# Reading an Interface One Swap at a Time: A Minibinder on an NAD(P)H-Binding Protein

The target is an NAD(P)H-binding protein from Rhodobacterales; the chain shown may be one domain of it.

Target sequence: MSEAPTVLLLGADGFIGRHIAFFLRAEGWAVLASARRVRALDQMGFQTVAADLARPETHDPAFWAPHLKGCQYVVNAAGLLTGSEQAFQGVHLLAPEAVYQAMPAGCRALLISAVGLEADTPFARYRRQGEALAERYQVTILRPGLVLADSAYGGSALARGLAALPLVTPVVG

The binder is a minibinder of 63 residues.

Starting design: MIVKGKKKELDDGFVEITFTDEDGNVLAELYAPGEFDERVASILKVVFALFQNTKEPITIEIS

A model of the two together, with the target as the first chain:
């Protein structure tokens, strides 16, 4: 009988993250749902880790080690679209690195990376750096296609509705 | 819905898998240090269902 895997899920309160959490639990996984605010996840019956990835206590592998004991998988669905340089550094680099350093032997990780534009913005720069970090730690990186990321930001929500019309690629904030 | 993944081995020991729909549109790229993990496939199905805005079952075929 195969043992149900245990997964630490970062960004479990985000759009992608919460869907992953529900799906994996329905598949029989033991999901440890990490988010800055965990009240809703706790009320839904998840085991949780309250962690603000912008805060320095989450940049220490010792913070994550007890939560990763016995974990077979990490899914990093966390990301910050806007914020200070310090917040970008914490969320995209320092906290993920602390998690990757604390992973037990045999534990694997998946980074859900950004969909969309390769631009000279803080978001794109830190996302690229986060991918480079993940590569150094042998973490699998998923880059979803552009079309799916454009629904969340700015005026592009309306443009996405109109992009059911042919020839126009939705613009994603 | 059928999603096809085409594997390409890279110089650094990583594999790149390009995922396409049946019409050839690129849906995602995966960059992985080793063999494709079935657990990753489960997560990919969630991501594809969300990003394609579909309730159809997702089948992933790797070649």
């Amino acid at each position: 009988m195969s043992e149900a895997p245990t997964v630490l899920l970062l960004g479990a309160d985000g759009f992608i993250g919460r869907h992953i959490a529900f799906f994996l639990r329905a598949e029989g996984w033991a999901v440890l749902a990490s988010a800055r605010r965990v009240r809703a996840l706790d009320q839904m019956g998840f085991q949780t880790v309250a962690a603000d990835l912008a805060r320095p206590e989450t940049h220490d592998p010792a913070f994550w080690a007890p939560h990763l004991k016995g974990c077979q998988y990490v899914v990093n669905a966390a990301g910050l679209l806007t914020g200070s340089e310090q917040a970008f550094q914490g969320v995209h680099l320092l906290a993920p690195e602390a998690v990757y350093q604390a992973m037990p032997a045999g534990c694997r990780a998946l980074l859900i990376s950004a969909v969309g534009l390769e631009a000279d913005t803080p978001f794109a720069r830190y996302r690229r750096q986060g991918e480079a970090l993940a590569e150094r730690y042998q973490v699998t990186i998923l880059r979803p296609g552009l079309v799916l990321a454009d629904s969340a930001y700015g005026g592009s929500a309306l443009a996405r509705g109109l992009a059911a019309l042919p020839l126009v690629t939705p613009v994603v904030g | 819905m059928i999603v096809k993944g085409k594997k390409k081995e890279l110089d650094d020991g990583f594999v790149e898998i390009t995922f396409t729909d049946e019409d050839g549109n690129v849906l995602a790229e995966l960059y992985a240090p080793g063999e494709f993990d079935e657990r990753v496939a489960s997560i990919l199905k969630v991501v594809f269902a969300l990003f394609q805005n579909t309730k159809e079952p997702i089948t992933i075929e790797i070649s």

Structures here are computed models, and every change in binding is a prediction, not a laboratory measurement.

## The site and the starting interface

The target offers two neighboring surfaces. One is greasy: Phe15, Ile16, His19, Ile20, Phe23 and Leu24 on helices, with Val7, Tyr73, Val75, Leu110 and Ile112 on strands and Trp29 in a loop. The other is a strand edge, Thr140 to Pro144, with two charged residues nearby, Glu135 and Arg108.

The binder meets the greasy surface with its first helix, where Ile43, Val46, Val47, Leu50 and Phe51 all point nonpolar side chains at the target. Its third strand runs along the target's edge: the backbones of Leu27, Glu29 and Tyr31 hydrogen-bond with those of Gly145, Arg143 and Ile141. Asp37, in a loop, forms a salt bridge with Arg108.

Each variant below is compared with the parent, meaning the best design so far.

## Ile43 to Tyr

This swap is predicted to be strongly deleterious, so the parent stays. Ile43 sits mid-helix against the target's Ile20, Leu24, Tyr73 and Leu110. Tyr43 loses Ile20 and reaches Trp29 and Val75 instead. A likely reason is that a larger side chain with a polar hydroxyl fits this greasy pocket poorly.

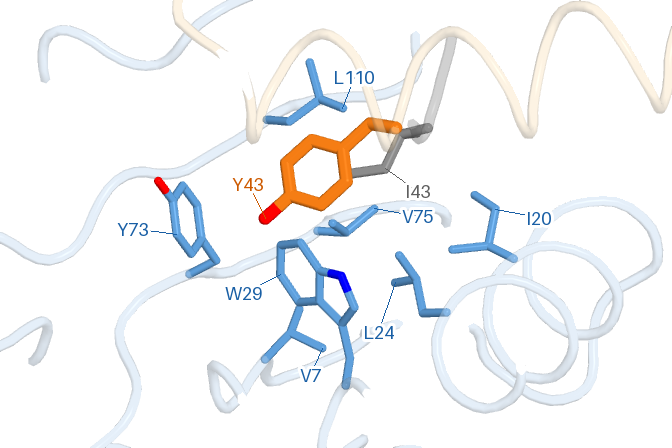
Ile43 to Tyr, with the old side chain in gray, the new one in orange and target residues, including Ile20, Leu24, Trp29 and Leu110, in blue. These views use one predicted model apiece and draw its polar contacts as dashes; the text follows the consensus of the predictions, so the two can differ.

## Tyr31 to Trp

Computed binding stays about level, and the parent is kept. On the third strand, Tyr31 hydrogen-bonds to the target's Glu135 and touches Ile141. Trp31 gives up Glu135 and leans on Arg143, while the backbone pairing with Ile141 survives. The Glu135 contact seems to add little that the new contacts cannot replace.

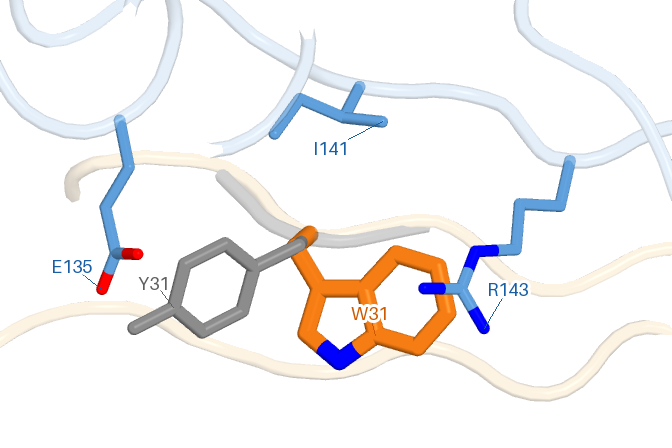
Tyr31 to Trp, beside target residues Glu135, Ile141 and Arg143.

## Glu29 to Trp

The swap is predicted to be neutral, and the parent does not change. Glu29 pairs with the target's Arg143 twice, through its backbone and through a salt bridge. Trp29 keeps the backbone pairing and swaps the charge contact for contact with the arginine's side chain. The binder also shifts in the model, so the comparison is not a clean one, but the salt bridge looks dispensable.

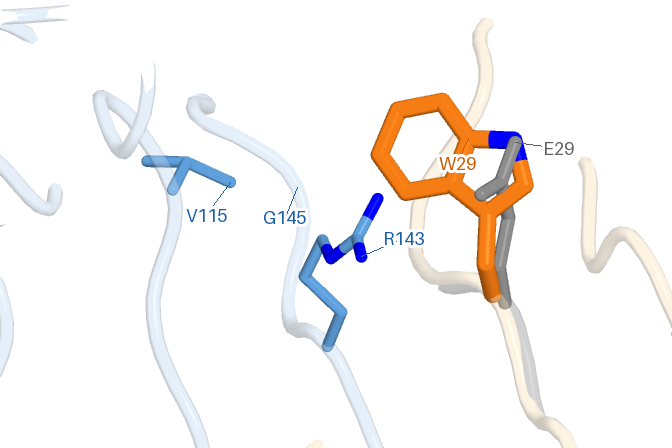
Glu29 to Trp, near target residues Val115, Arg143 and Gly145.

## Ser42 to Met, Ile43 to Tyr and Phe51 to Arg

Together these three swaps are predicted to diminish binding sharply; the parent stands. On the helix, Met42 gains the target's Glu27 and Trp29, and Tyr43 makes the same contacts as it does alone. Arg51 trades Ile16 and Pro144 for Val147. Tyr43 is strongly deleterious by itself, so it probably accounts for much of the loss; the shares of the other two cannot be separated.

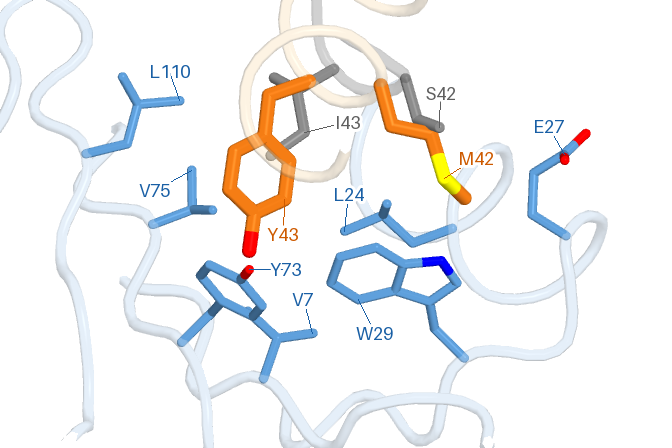
Ile43 to Tyr and Ser42 to Met, with target residues including Leu24, Glu27, Trp29 and Leu110.

## Phe14 to Ser, Tyr31 to Met and Leu44 to Phe

This trio comes out neutral, and the parent remains. Phe14, on the second strand, covers the target's Glu135 and Gln138; Ser14 has no steady contact. Met31 loses Glu135 but keeps its backbone pairing with Ile141. On the helix, Phe44 holds Leu142 and adds Leu110. Gains and losses may be canceling, so no single swap can be called harmless on this evidence.

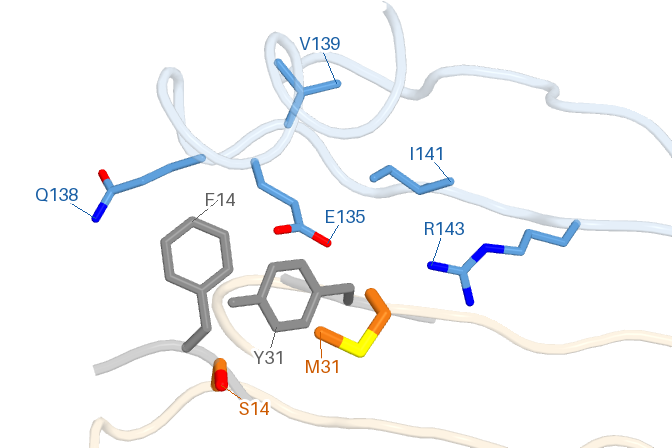
Tyr31 to Met and Phe14 to Ser, around target residues Glu135, Gln138, Ile141 and Arg143.

## Phe51 to Asn

Computed binding barely moves, and the parent is retained. Phe51, toward the end of the first helix, rests on the target's Ile16 and Pro144. Asn51 loses both and only grazes Leu148. The aromatic ring therefore appears to contribute little here, despite its contacts.

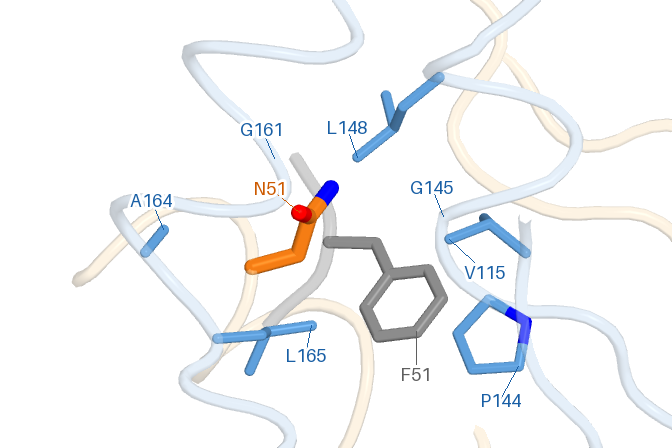
Phe51 to Asn, near target residues including Pro144, Leu148 and Leu165.

## Arg39 to Met

Computed binding goes up, and this variant becomes the new parent. Arg39, near the start of the helix, touches only the target's Trp29. Met39 keeps that contact and adds Val7, Leu24 and Tyr73. An uncharged, flexible, nonpolar side chain plausibly suits this greasy patch better than a positive charge does.

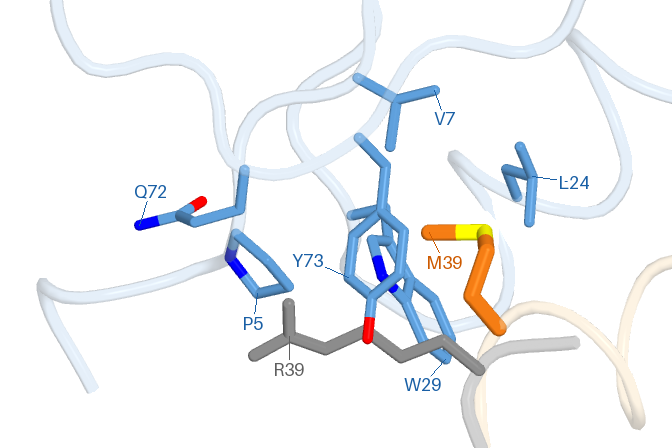
Arg39 to Met, among target residues including Val7, Leu24, Trp29 and Tyr73.

## Leu44 to Pro

The new parent carries Met39, and against it this swap is predicted to be deleterious; it is not carried forward. Leu44 packs against the target's Leu142, which Pro44 hardly reaches. Met39 also loses Val7 and Leu24. Proline tends to disrupt helices, which may be why the effect spreads beyond its own position.

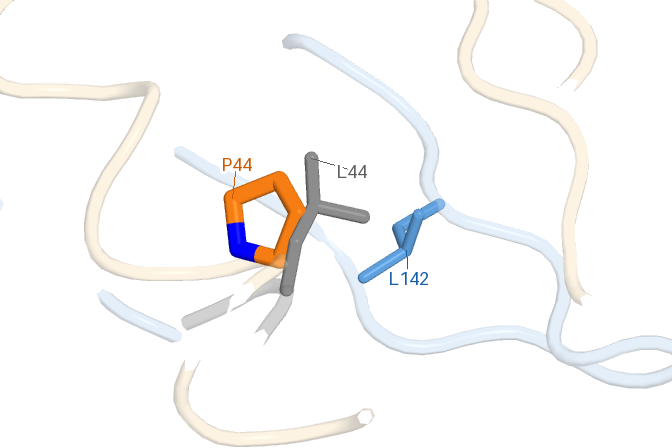
Leu44 to Pro, beside target residue Leu142.

## Leu30 to Asp

The prediction is neutral, and the parent holds. Leu30, on the third strand, lies on the target's Thr140 and Leu142, whereas Asp30 has no steady contact. But the model places the binder differently, so the contacts do not explain the result, and it is weak evidence that aspartate is tolerated in the original arrangement.

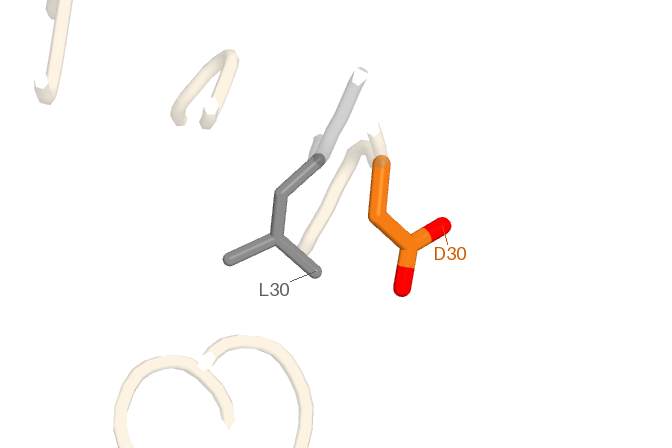
Leu30 to Asp, with the old binder laid onto the new pose and no target residue close enough to be drawn.

## Ala28 to Met, Val46 to Tyr and Phe51 to Tyr

Binding is predicted to fall steeply with this set, and the parent is unchanged. Ala28, on the third strand, lies close to the target's Leu142 to Gly145; Met28 presses on Leu142 and Pro144. Tyr46 gains a hydrogen bond to His19 but loses Ile20, and Tyr51 keeps Pro144 but loses Ile16. Extra contacts evidently do not guarantee better binding, though the trial cannot say which swap does the damage.

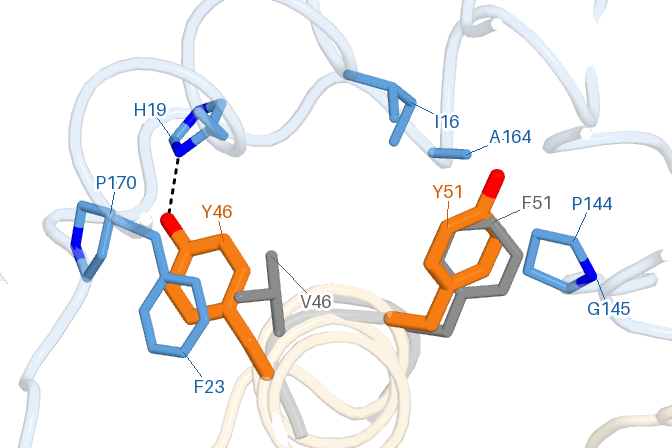
Phe51 to Tyr and Val46 to Tyr, near target residues including Ile16, His19, Phe23 and Pro144.

## Leu27 to Ser, Ser42 to Lys and Gln52 to Leu

The combination is predicted to be strongly deleterious, leaving the parent in place. In the parent, Leu27 pairs with the target's Gly145 through its backbone, Ser42 touches Phe23, and Gln52 sits at the margin near Leu148. The model of this variant is too uncertain to read new contacts from, so the cause stays open.

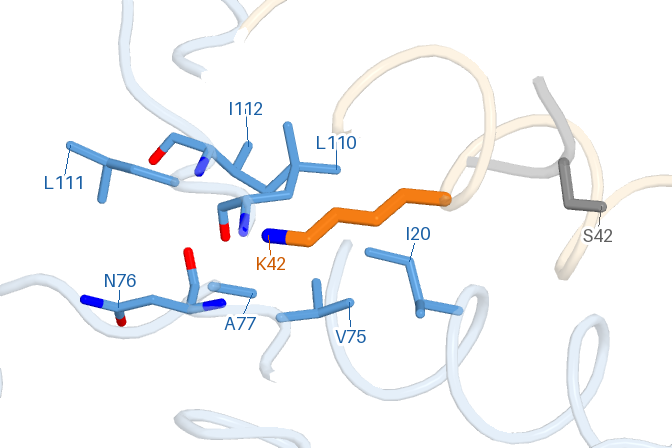
Ser42 to Lys, with the variant laid onto the earlier design's pose and target residues including Ile20, Val75, Leu110 and Ile112.

## Ala28 to Asn

This single swap is predicted to diminish binding severely, and the parent carries on. Ala28 sits close to the target's strand edge from Leu142 to Gly145. Asn28 finds no steady contact, and the whole binder is placed differently. One reading is that this close-set position has little room for anything larger than alanine.

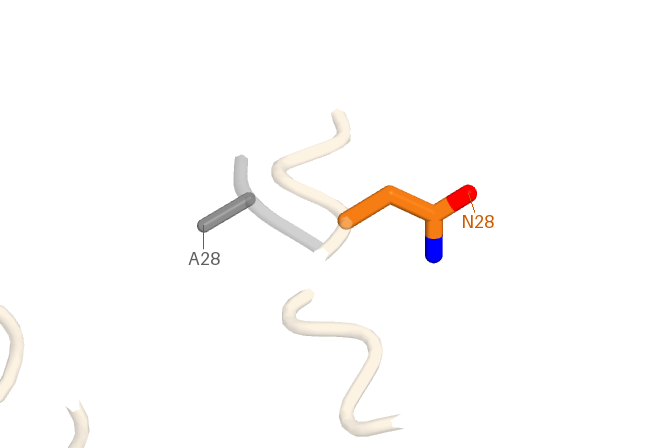
Ala28 to Asn, with the old binder laid onto the new pose and no target residue close enough to be drawn.

## Ala28 to Val, Glu35 to Lys and Leu50 to Phe

Predicted binding drops heavily, so the parent survives. Val28 packs on the target's Leu142. Glu35, in a loop, hydrogen-bonds to Arg108 through its backbone; Lys35 only skirts that residue, bringing positive charge toward positive charge. Phe50 keeps His19 and adds Phe15. The binder shifts as well, and the three effects cannot be told apart.

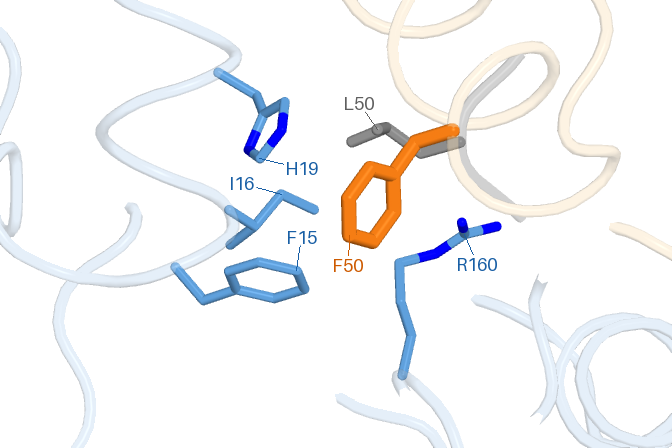
Leu50 to Phe, near target residues Phe15, Ile16, His19 and Arg160.

## Ala41 to Glu

This swap is predicted to be beneficial, and the variant becomes the parent. Position 41 is on the helix but has no steady contact with the target, either as alanine or as glutamate. The one recorded gain is elsewhere, where Asp37 packs against the target's Arg108. The contacts do not really explain the improvement.

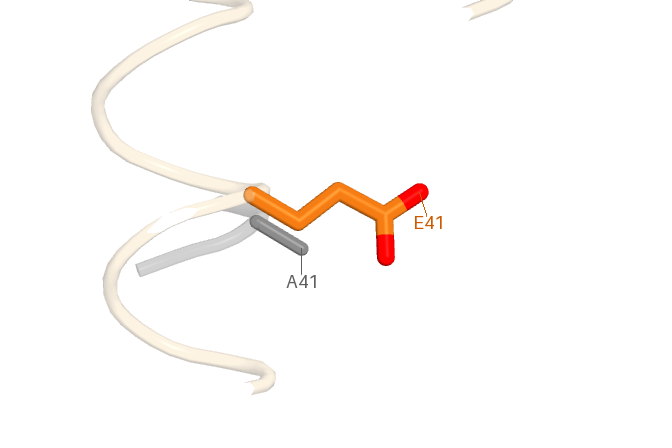
Ala41 to Glu, with no target residue close enough to be drawn.

## Tyr31 to Val

With Met39 and Glu41 now in the parent, this swap is predicted to be neutral and is not adopted. Val31 drops the hydrogen bond to the target's Glu135 and keeps only the backbone pairing with Ile141. As with tryptophan here, losing the Glu135 contact costs little in the prediction.

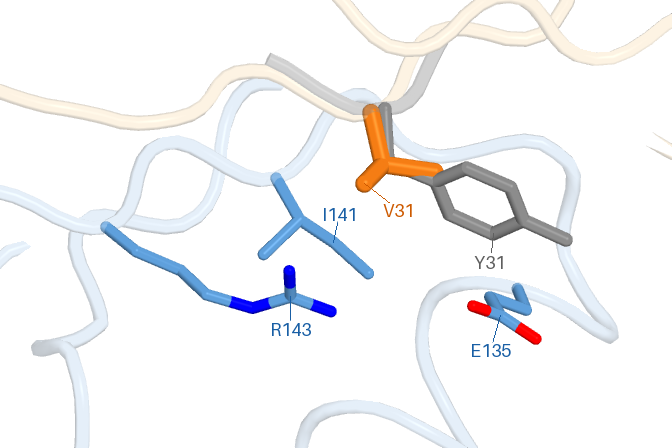
Tyr31 to Val, beside target residues Glu135, Ile141 and Arg143.

## Ile43 to Met, Phe51 to Ile and Asn53 to Phe

The three together are predicted to be deleterious, and the parent stays. Met43 keeps the target's Ile20, Leu24 and Leu110 but loses Val75 and Ile112. Ile51 exchanges Ile16 and Pro144 for Val147 and Leu148. Position 53 makes no steady contact before or after. The thinner contact at 43 may matter, but nothing here isolates it.

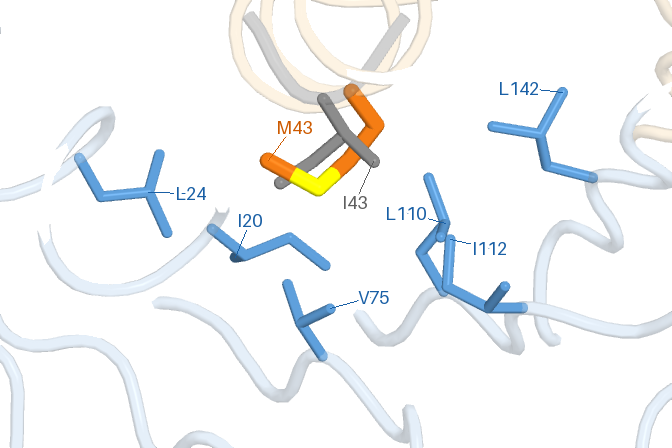
Ile43 to Met, with target residues including Ile20, Leu24, Val75, Leu110 and Ile112.

## Val47 to Ser, Leu50 to Ile and Phe51 to Tyr

Computed binding goes down, and the parent is kept. Ser47 has only a glancing touch where Val47 packs on the target's Pro144. Ile50 retains Phe15, Ile16 and His19, and Tyr51 keeps its neighbors while adding Gly145. Trading nonpolar valine for small, polar serine is one plausible cost, though the swaps are not separated.

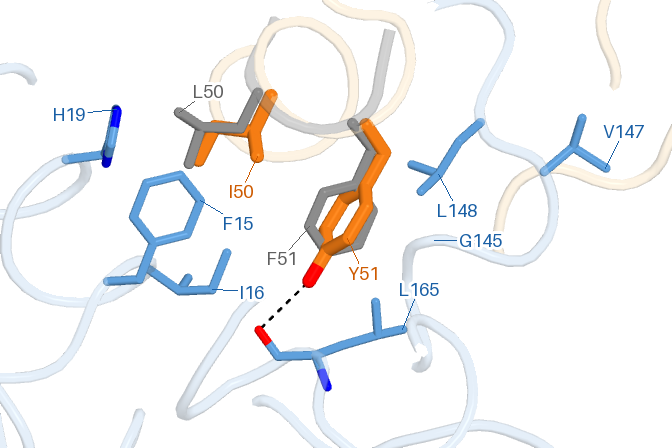
Phe51 to Tyr and Leu50 to Ile, near target residues including Phe15, Ile16, His19 and Gly145.

## Glu29 to Gln, Ala32 to Glu and Val40 to Ala

This set is predicted to boost binding, and all three swaps enter the new parent. Gln29 loses the salt bridge with the target's Arg143 but keeps the backbone pairing. Glu32, on the third strand, gains a salt bridge with Arg108 and a hydrogen bond to Thr140. Ala40 stays at the margin. The new pairing of opposite charges at 32 is an attractive explanation, but no variant tests it alone.

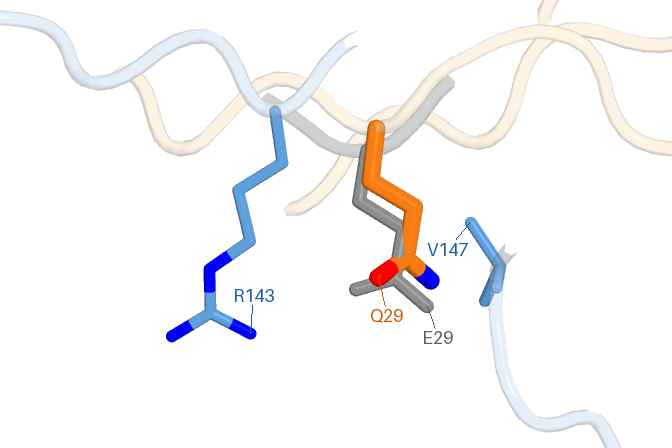
Glu29 to Gln, beside target residues Arg143 and Val147.

## Met39 to Asn

The swap is predicted to be strongly deleterious, and the parent is retained. Met39 touches the target's Val7, Leu24, Trp29, Tyr73 and Val75; Asn39 keeps only Trp29 and Tyr73. Ser42 also loses its contacts with Phe23 and Glu27. A shorter, polar side chain probably serves this greasy patch poorly.

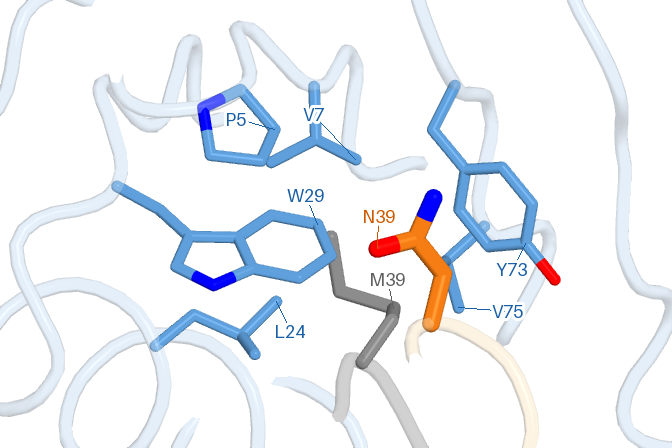
Met39 to Asn, among target residues including Val7, Leu24, Trp29, Tyr73 and Val75.

## The design that stands

The last parent is the best design overall, predicted to bind far better than the starting one. It differs by five swaps: Glu29 to Gln, Ala32 to Glu, Arg39 to Met, Val40 to Ala and Ala41 to Glu.

Final design: MIVKGKKKELDDGFVEITFTDEDGNVLAQLYEPGEFDEMAESILKVVFALFQNTKEPITIEIS

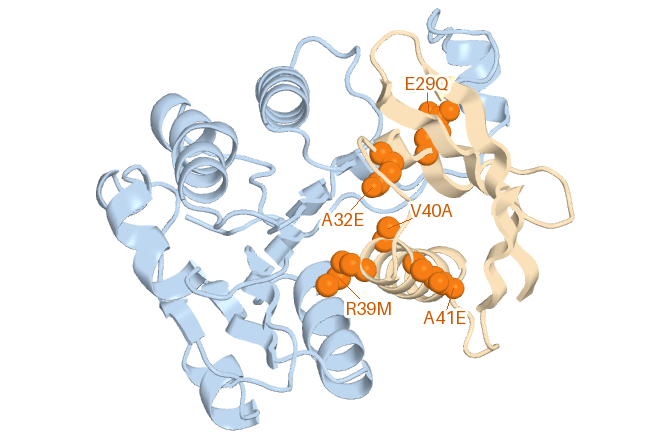
The whole final complex, with the target in pale blue, the binder in pale orange and the side chains that differ from the start as orange spheres.

## What this target wants from a binder

The predictions favor a nonpolar helix face against the greasy surface. Position 39 gives the clearest lesson: methionine improves on arginine, and asparagine is much worse than methionine. Position 43 favors isoleucine, with tyrosine strongly disfavored; methionine appears only in a losing combination. Val46, Val47 and Leu50 look worth keeping as nonpolar contacts, though no swap there is tested alone. At 44, leucine is favored over proline.

Along the strand edge, the predictions favor small alanine at 28. Asparagine fails there by itself, and valine and methionine appear only in sets that fail. At 29 and 31 the backbone pairing persists through every swap, while the side chain appears flexible. Near Arg108, negative charge is a sensible choice: Asp37 pairs with it throughout, and Glu32 joins it in a winning set, without separate proof.

What to avoid, then, is polarity at 39, tyrosine at 43, proline at 44 and bulk at 28. Contact counting also has limits: Phe51 can become asparagine at little predicted cost, and Glu41 helps without touching the target.